Interviewer: What is the target?

Designer: A DinB family protein from Pinibacter, possibly just one domain of it. The site combines histidine-bearing helices with nearby strands and loops.

Interviewer: The starting binder is a nanobody, and both chains are numbered sequentially, without antibody numbering.

Target: MALNKAIIAELEHEAAGTRRVLNNLPEENLSWRPHEKSYTISYLAQHITQLPVWVVMTIKHPELDLSKGFDRKMAENKADILELFEEHLATAKDVLQNVTDEEMEEKWTLRNGDNVMFTLPRKIVLRYMVLNHIVHHRGQLTVYLRLLNIPVPGLYGPSADEK

Nanobody: EVKLVESGGGLVQPGGSLRLSCAASGSFARFDKMGWYRQTPGKQRDLVADITDDGSTNYGDSVKGRFTISRDNTKNTVYLQMNSLKPEDTAVYYCYGMLDGFDMYWGQGTQVTVSS

Computed backbone of the complex, before any changes:
Amino acid sequence: MALNKAIIAELEHEAAGTRRVLNNLPEENLSWRPHEKSYTISYLAQHITQLPVWVVMTIKHPELDLSKGFDRKMAENKADILELFEEHLATAKDVLQNVTDEEMEEKWTLRNGDNVMFTLPRKIVLRYMVLNHIVHHRGQLTVYLRLLNIPVPGLYGPSADEK
Amino acid sequence: EVKLVESGGGLVQPGGSLRLSCAASGSFARFDKMGWYRQTPGKQRDLVADITDDGSTNYGDSVKGRFTISRDNTKNTVYLQMNSLKPEDTAVYYCYGMLDGFDMYWGQGTQVTVSS
């Protein structure tokens, strides 16, 4: 299977679970966090909506320079979080449609001005910064839901709140 | 929302000292790394110093030994003590904070001018 098709299939599968978790976010409690050193629900959810944007930055450019800044589309409520996630996901999938395996093997650089943070093959950047990252932060949100006594959707099988 | 606010810039004579502060506000965890970049007109931003939440520091070569970075994690604030200032230290100093290893936030900058 071509690398781009495998990544699109995985992204679609993980997005379905992610959408279920985002749909259960507590609208009246988005600022909640379990500890003063923890991220809030709103930050985690917002951050998750931004992770698919990294597909565009990774595929369409040879590098990203954090020192140049960039505009972010931000969401302040649950409905906008869900809408923004779908928008960014759709764009990420579109960008991936025509990427070759050769392009996936090419090196890509993240830097902050003159400070090179890393240089890695694009396929590795997508694995770590997008796919694994979505799952990681989604996992944090499922624990938050449980602590707030909100039903947790099943992801790789039914949860205790299902069936 | 996340906001970084710098203070402490200004005009100082060569050999003088300044202390910069940057306080972060917003509904988030503390930054993994905070620090300072500086920029002169027509050039890229250069690293001045940064510090991780566990206290590991990094300095640009031109400021090593003269500048000291520190942070107060309870106030989500980073400080830059600048000693033995030189005319070449004249720049806009930008505070930054990093979350989740790469999610970068910047302040608006504060001018430091070293001149007699």
């Amino acid at each position: 299977m071509a690398l781009n098709k495998a990544i699109i299939a995985e992204l679609e599968h993980e997005a379905a679970g992610t959408r279920r978790v985002l749909n259960n976010l507590p609208e009246e409690n988005l600022s909640w966090r379990p500890h003063e050193k923890s991220y809030t629900i709103s930050y985690l959810a917002q951050h998750i909506t931004q992770l698919p944007v990294w597909v565009v930055m990774t595929i369409k450019h040879p590098e990203l320079d954090l020192s140049k800044g960039f505009d972010r589309k931000m969401a302040e409520n649950k409905a906008d979080i869900l809408e923004l996630f779908e928008e960014h996901l759709a764009t990420a999938k579109d960008v991936l449609q025509n990427v070759t395996d050769e392009e996936m093997e090419e090196k890509w650089t993240l830097r902050n001005g003159d400070n090179v943070m890393f240089t890695l093959p694009r396929k590795i950047v997508l694995r770590y910064m997008v796919l694994n990252h979505i799952v990681h932060h989604r996992g944090q949100l499922t624990v938050y839901l449980r602590l707030l006594n909100i039903p947790v959707p099943g992801l790789y099988g039914p949860s205790a709140d299902e069936k | 929302e996340v906001k970084l606010v710098e203070s402490g810039g200004g005009l100082v004579q060569p050999g003088g000292s300044l202390r910069l502060s940057c306080a972060a506000s917003g509904s988030f965890a503390r930054f993994d790394k905070m620090g300072w970049y500086r920029q002169t007109p027509g050039k890229q931003r250069d690293l001045v110093a940064d510090i991780t939440d566990d206290g590991s520091t990094n300095y640009g070569d031109s400021v090593k030994g003269r500048f000291t970075i520190s942070r107060d994690n309870t106030k989500n604030t980073v400080y830059l003590q600048m000693n033995s200032l030189k005319p070449e230290d004249t720049a806009v100093y930008y505070c930054y904070g990093m979350l989740d290893g790469f999610d970068m936030y910047w302040g608006q900058g504060t001018q430091v001018t070293v001149s007699s």

Designer: Every structure and outcome here is computed, and none is measured. Each step mutates the best design so far and is compared with it.

Interviewer: What does S27R/F102I/D103A do?

Designer: Computed binding goes down sharply, and no reliable pose emerges. In the starting nanobody, Ser27 in CDR1 hydrogen-bonds to the backbone of target Thr40. In CDR3, Phe102 rests against target Trp54, Met129 and His133, while Asp103 forms a salt bridge with target Arg72. Alanine cannot supply that charge, though any of these mutations could be responsible.

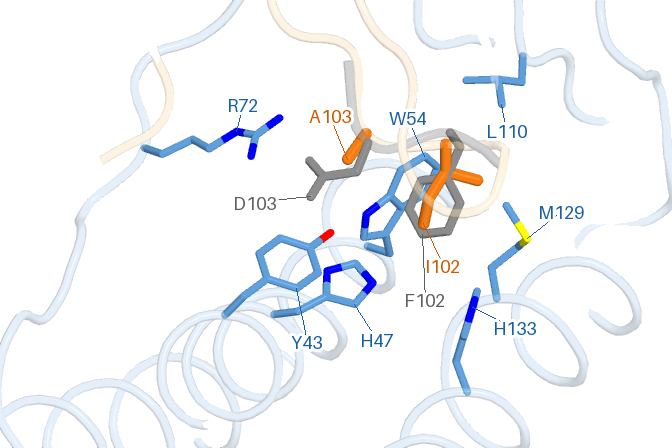
F102I/D103A laid onto the earlier pose near target Trp54 and Arg72, with old side chains gray, new ones orange and target residues blue. Throughout, dashed lines are the polar contacts of just the one model drawn; the text counts only contacts that most of the models share.

Interviewer: And R30Y/D103W?

Designer: Again computed binding goes down steeply, leaving the pose uncertain. Arg30 in CDR1 normally lies against target Lys37, despite their like charges. Tryptophan at binder position 103 replaces a small acid with a bulky, neutral ring, probably a poor trade beside target Arg72.

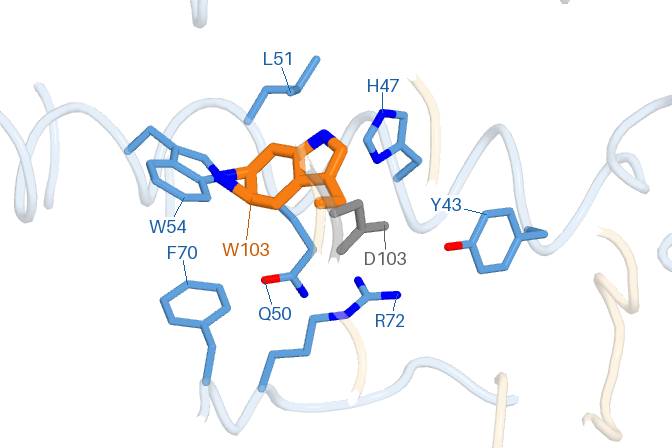
D103W with target Tyr43, His47 and Arg72.

Interviewer: What about L99M/G101F/F102M, all in CDR3?

Designer: Computed binding goes down, with no dependable pose. Binder Leu99 originally contacts target Tyr43, and binder Gly101 only grazes target Met117. Glycine permits backbone turns that phenylalanine resists, so the loop's shape may suffer.

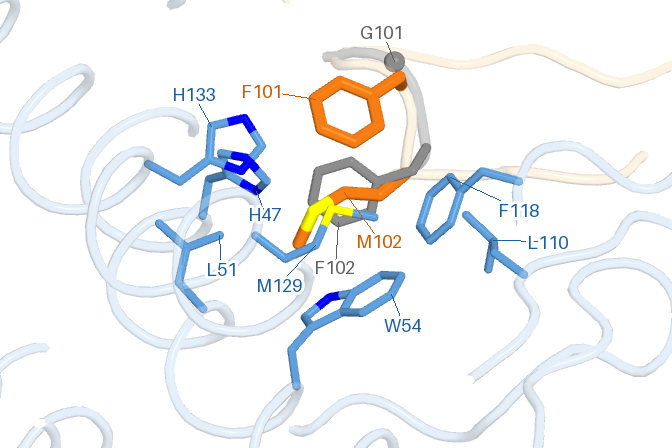
F102M/G101F near target Trp54, Phe118 and Met129.

Interviewer: How does A29E/D100Y fare?

Designer: Computed binding goes down a long way, and the nanobody cannot be placed confidently. Its original Ala29 sits against target Ser38 and Tyr39, and its Asp100 hydrogen-bonds to target His47, His133 and His137. A compact carboxylate plausibly suits that histidine cluster better than a large ring.

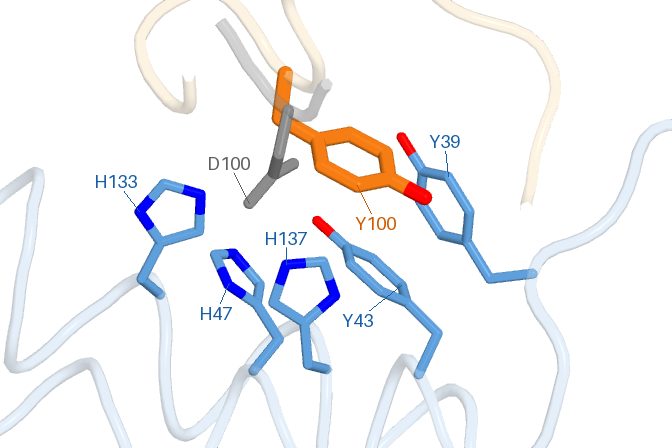
D100Y laid onto the earlier pose beside target His47, His133 and His137.

Interviewer: Next is D32E/L99F/F102N.

Designer: Computed binding goes down heavily, without a trustworthy pose. Binder Asp32 hardly reaches target Tyr39 to begin with. Asparagine at binder position 102 would offer a polar amide to the greasy target Trp54 and Met129, which may contribute.

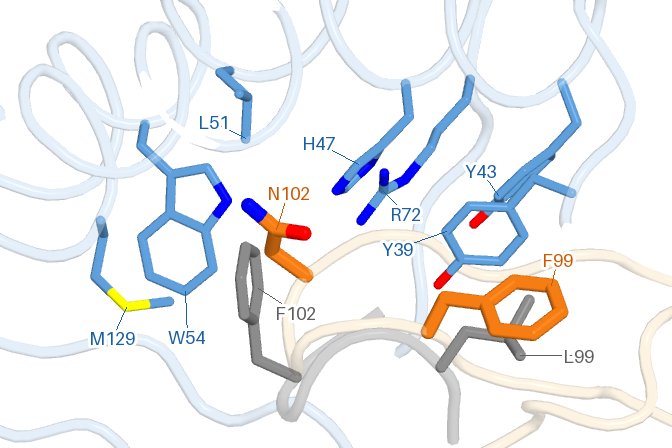
F102N/L99F with target Tyr43, Trp54 and Met129.

Interviewer: What happens with D50E/M104I?

Designer: Computed binding goes up, making this the best design so far. Binder position 50, in CDR2, has no lasting contact either way. In CDR3, Ile104 keeps methionine's contact with target Leu66 and backbone hydrogen bond to target Arg72, but leaves target Asn112. Binder Leu99 also gains contact with target Tyr39. Branched isoleucine might steady the loop, though the contacts offer no clear explanation.

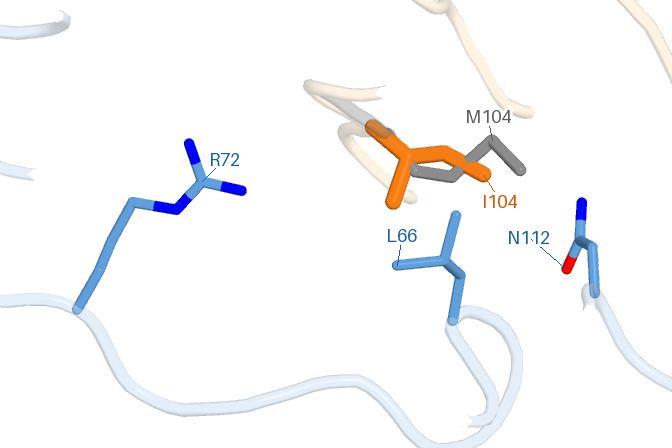
M104I with target Leu66, Arg72 and Asn112.

Interviewer: And R30K/Y105T?

Designer: Here computed binding goes down. Binder Lys30 still touches target Lys37. In CDR3, however, Thr105 loses tyrosine's packing and hydrogen bond with target Arg72, and binder Ile104 loses its backbone bond to that arginine. Those losses probably outweigh new framework contacts with target Asp114.

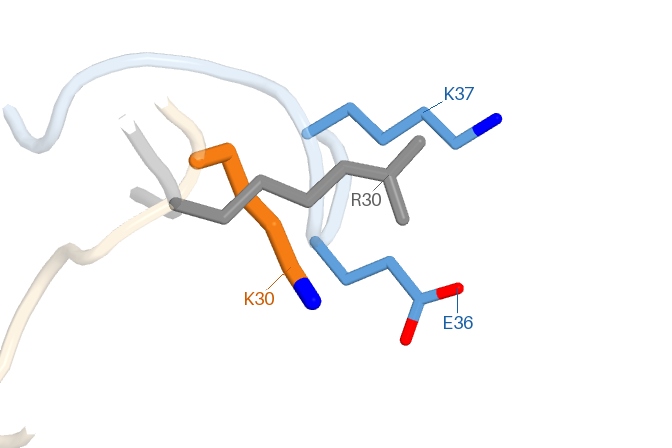
R30K beside target Glu36 and Lys37.

Interviewer: What comes of M98Y/Y105L?

Designer: A large drop: computed binding goes down and the pose is unresolved. The mutations replace binder Met98, which lies against target Met117, and again remove the binder's ring beside target Arg72. Their effects cannot be separated.

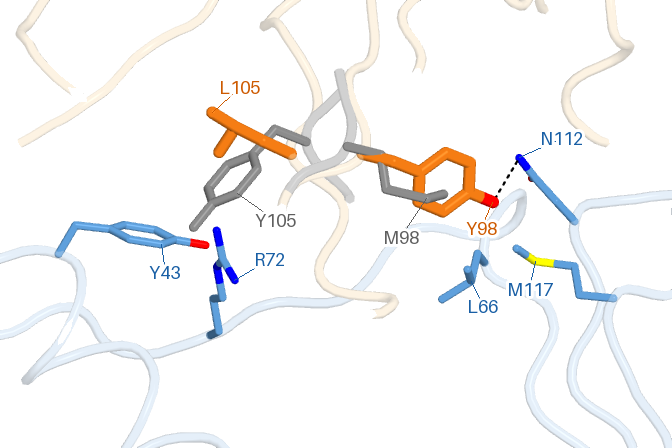
M98Y/Y105L near target Arg72 and Met117.

Interviewer: How about A29T/L99I/D103S?

Designer: Computed binding goes down markedly, with no convincing pose. Binder positions 29 and 99, both near target Tyr39, acquire branching close to the backbone. Serine at binder position 103 is probably too short to replace aspartate's hydrogen bonds to target Tyr43 and His47, and it cannot form the salt bridge.

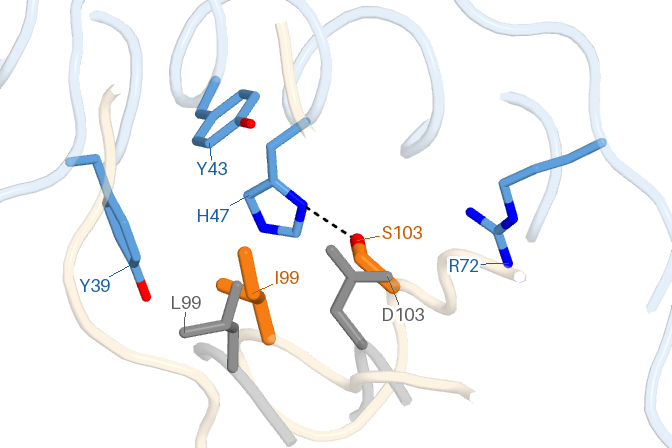
D103S/L99I with target Tyr39, Tyr43, His47 and Arg72.

Interviewer: And F102K/I104N?

Designer: Computed binding goes down sharply, and the placement is unreliable. Both mutations put polar groups where the binder meets hydrophobic target residues, Trp54 and Met129 for the first and Leu66 for the second. Burying such groups without partners is usually costly.

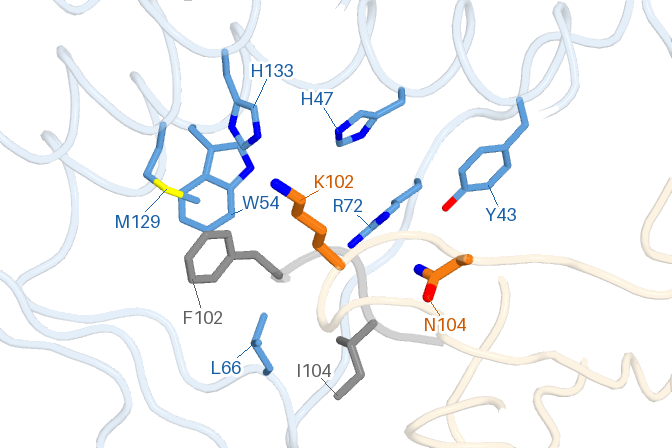
F102K/I104N near target Trp54, Leu66 and Met129.

Interviewer: What does L99N/F102Y/Y105W do?

Designer: Computed binding goes up, and all three join D50E/M104I in the best design so far. Binder Asn99 trades leucine's packing for a hydrogen bond to target Tyr43, and binder Trp105 meets that same tyrosine, where its predecessor met target Arg72. Binder Tyr102 keeps target Trp54 and Met129 and adds Leu110, Met117 and Phe118. These gains may offset hydrogen bonds lost by binder Asp100, but no single mutation can take the credit.

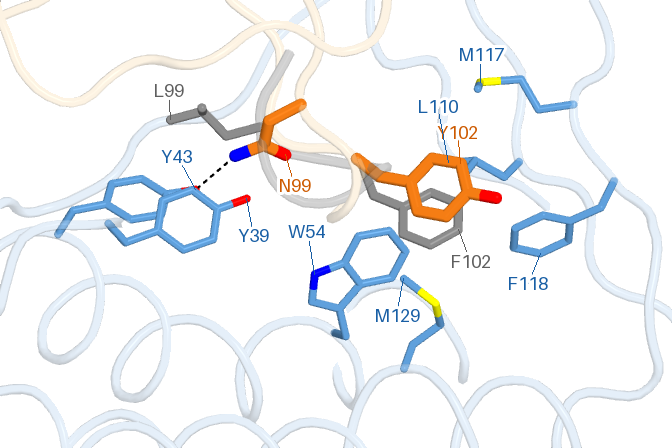
F102Y/L99N with target Tyr43, Trp54, Leu110, Met117 and Phe118.

Interviewer: Then R30E/D103M?

Designer: With that pair, computed binding goes down. Binder Glu30 gives up arginine's hydrogen bond to the backbone of target Lys37. Binder Met103 touches target Gln50 and Arg72, but loses the salt bridge and the hydrogen bonds to target Tyr43 and His47. Packing seems a poor substitute for that polar network.

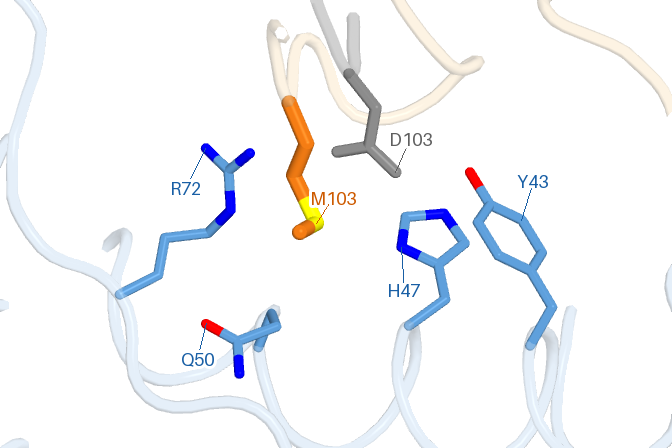
D103M with target Tyr43, His47, Gln50 and Arg72.

Interviewer: What about E50R/N99D?

Designer: Computed binding goes down. Binder position 50 only brushes target Asn115 with either charge, and binder Asp99 keeps the hydrogen bond to target Tyr43. Elsewhere, contacts with target Lys37 and Asn115 disappear while others form, so the cause is unclear.

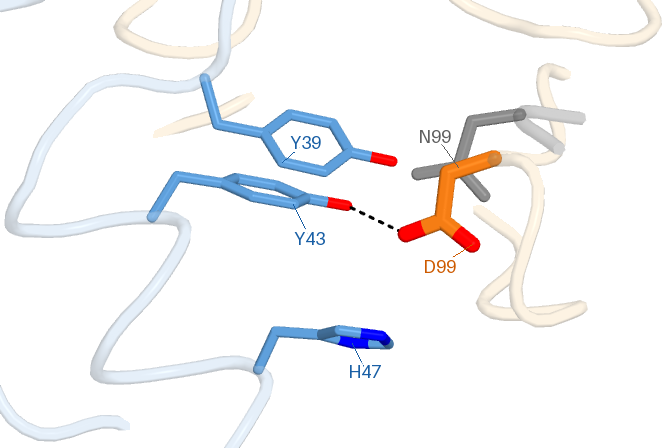
N99D beside target Tyr39, Tyr43 and His47.

Interviewer: And F28Q/Y102V?

Designer: Computed binding stays about level, so neither is kept. Binder Val102 retains only target Trp54 and Met129. In CDR1, Gln28 swaps phenylalanine's packing against target Thr40 for a hydrogen bond to its backbone, and reaches target Tyr39 and Tyr43. That may compensate, or the ring at binder position 102 may be dispensable.

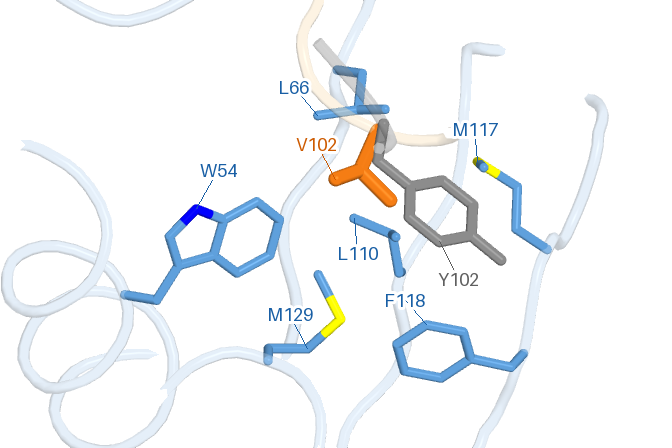
Y102V with target Trp54, Leu110, Phe118 and Met129.

Interviewer: How does R30G/Y102F compare?

Designer: Computed binding is essentially unchanged, and the best design so far stands. Binder Phe102 touches the same target residues as tyrosine, suggesting the hydroxyl adds little. Binder Gly30 nearly lets go of target Lys37, while its CDR1 neighbours gain contacts with target Arg33, Ser38 and Tyr39.

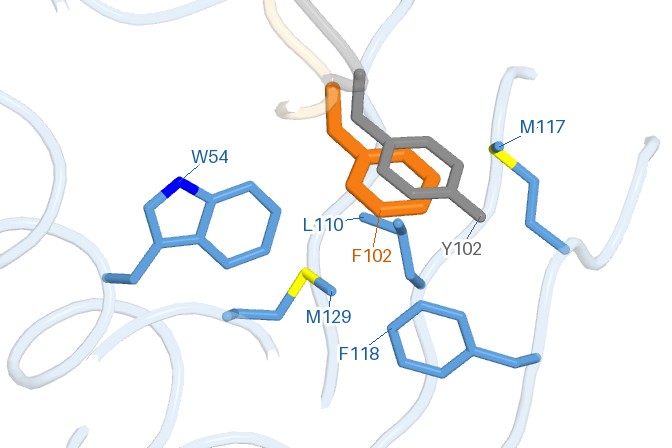
Y102F with target Trp54, Leu110, Met117, Phe118 and Met129.

Interviewer: Now R30E/D100Y/I104M.

Designer: Computed binding goes down steeply, with no credible pose. The mutations replace binder residues contacting target Lys37, Tyr39 and Leu66, respectively. Tyrosine at binder position 100 again accompanies a lost pose, perhaps through crowding, though it is never tried alone.

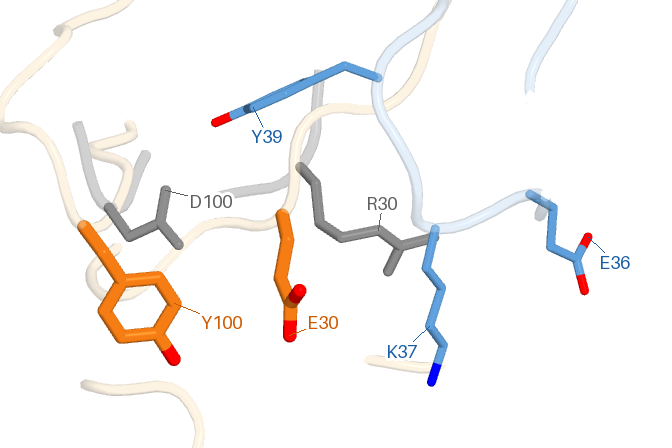
R30E/D100Y near target Glu36, Lys37 and Tyr39.

Interviewer: What happens with Y96I/D100E?

Designer: Computed binding goes up, and both are kept. Binder position 96 scarcely touches target Asn112 before or after. Where binder Asp100 has only a hydrogen bond to target Tyr39, Glu100 makes backbone-mediated bonds with target Tyr39 and His47, hydrogen-bonds to His136 and lies against His137. The longer acid plausibly reaches the histidines better, although Y96I could contribute indirectly.

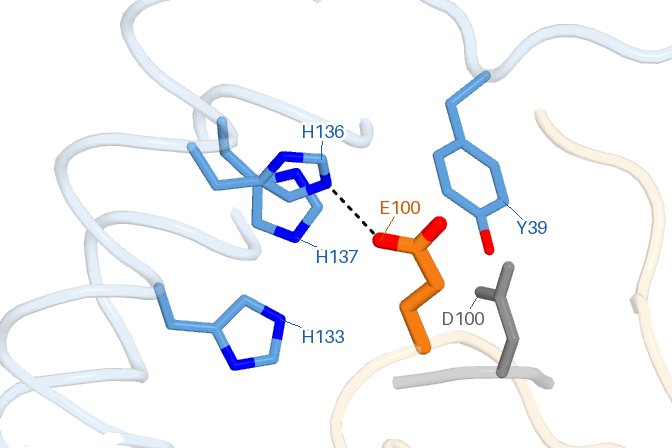
D100E with target Tyr39, His133, His136 and His137.

Interviewer: Which design comes out best overall?

Designer: The one carrying D50E/Y96I/L99N/D100E/F102Y/M104I/Y105W. Its computed binding is far above the start's, and its interface is confidently predicted.

Final sequence: EVKLVESGGGLVQPGGSLRLSCAASGSFARFDKMGWYRQTPGKQRDLVAEITDDGSTNYGDSVKGRFTISRDNTKNTVYLQMNSLKPEDTAVYYCIGMNEGYDIWWGQGTQVTVSS

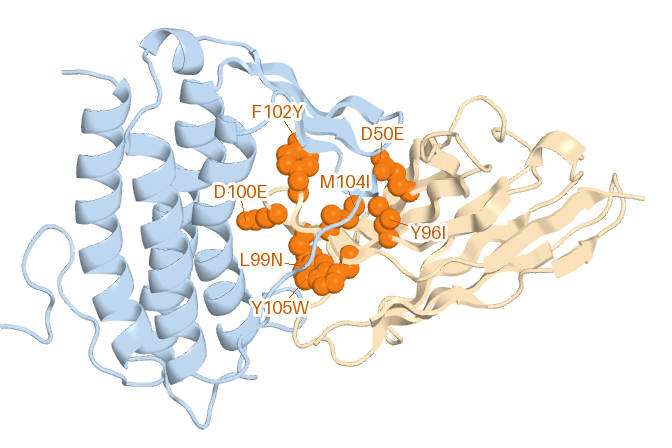
The whole final complex, with the target pale blue, the binder pale orange and side chains that differ from the start as orange spheres.

Interviewer: So what does this target want from a binder?

Designer: The predictions favor an interface carried by CDR3, with two acids: Glu100 at the target's histidines, and Asp103 joining target Tyr43, His47 and Arg72. Binder position 102 suits a hydrophobic side chain against target Trp54 and Met129, with tyrosine, phenylalanine and valine all appearing in comparable designs. The favored neighbours are Asn99 bonding to target Tyr43, Ile104 against target Leu66, and an aromatic at 105 near target Tyr43 and Arg72. Framework residues Tyr37, Gln44 to Leu47 and Trp106 add support around target Ser67, Asn112 and Asp114.

Since mutations always come in groups, the warnings are inferences. In the binder, the predictions argue against removing the acid at 103, placing tyrosine at 100, putting lysine or asparagine at 102 or asparagine at 104, and losing the ring at 105.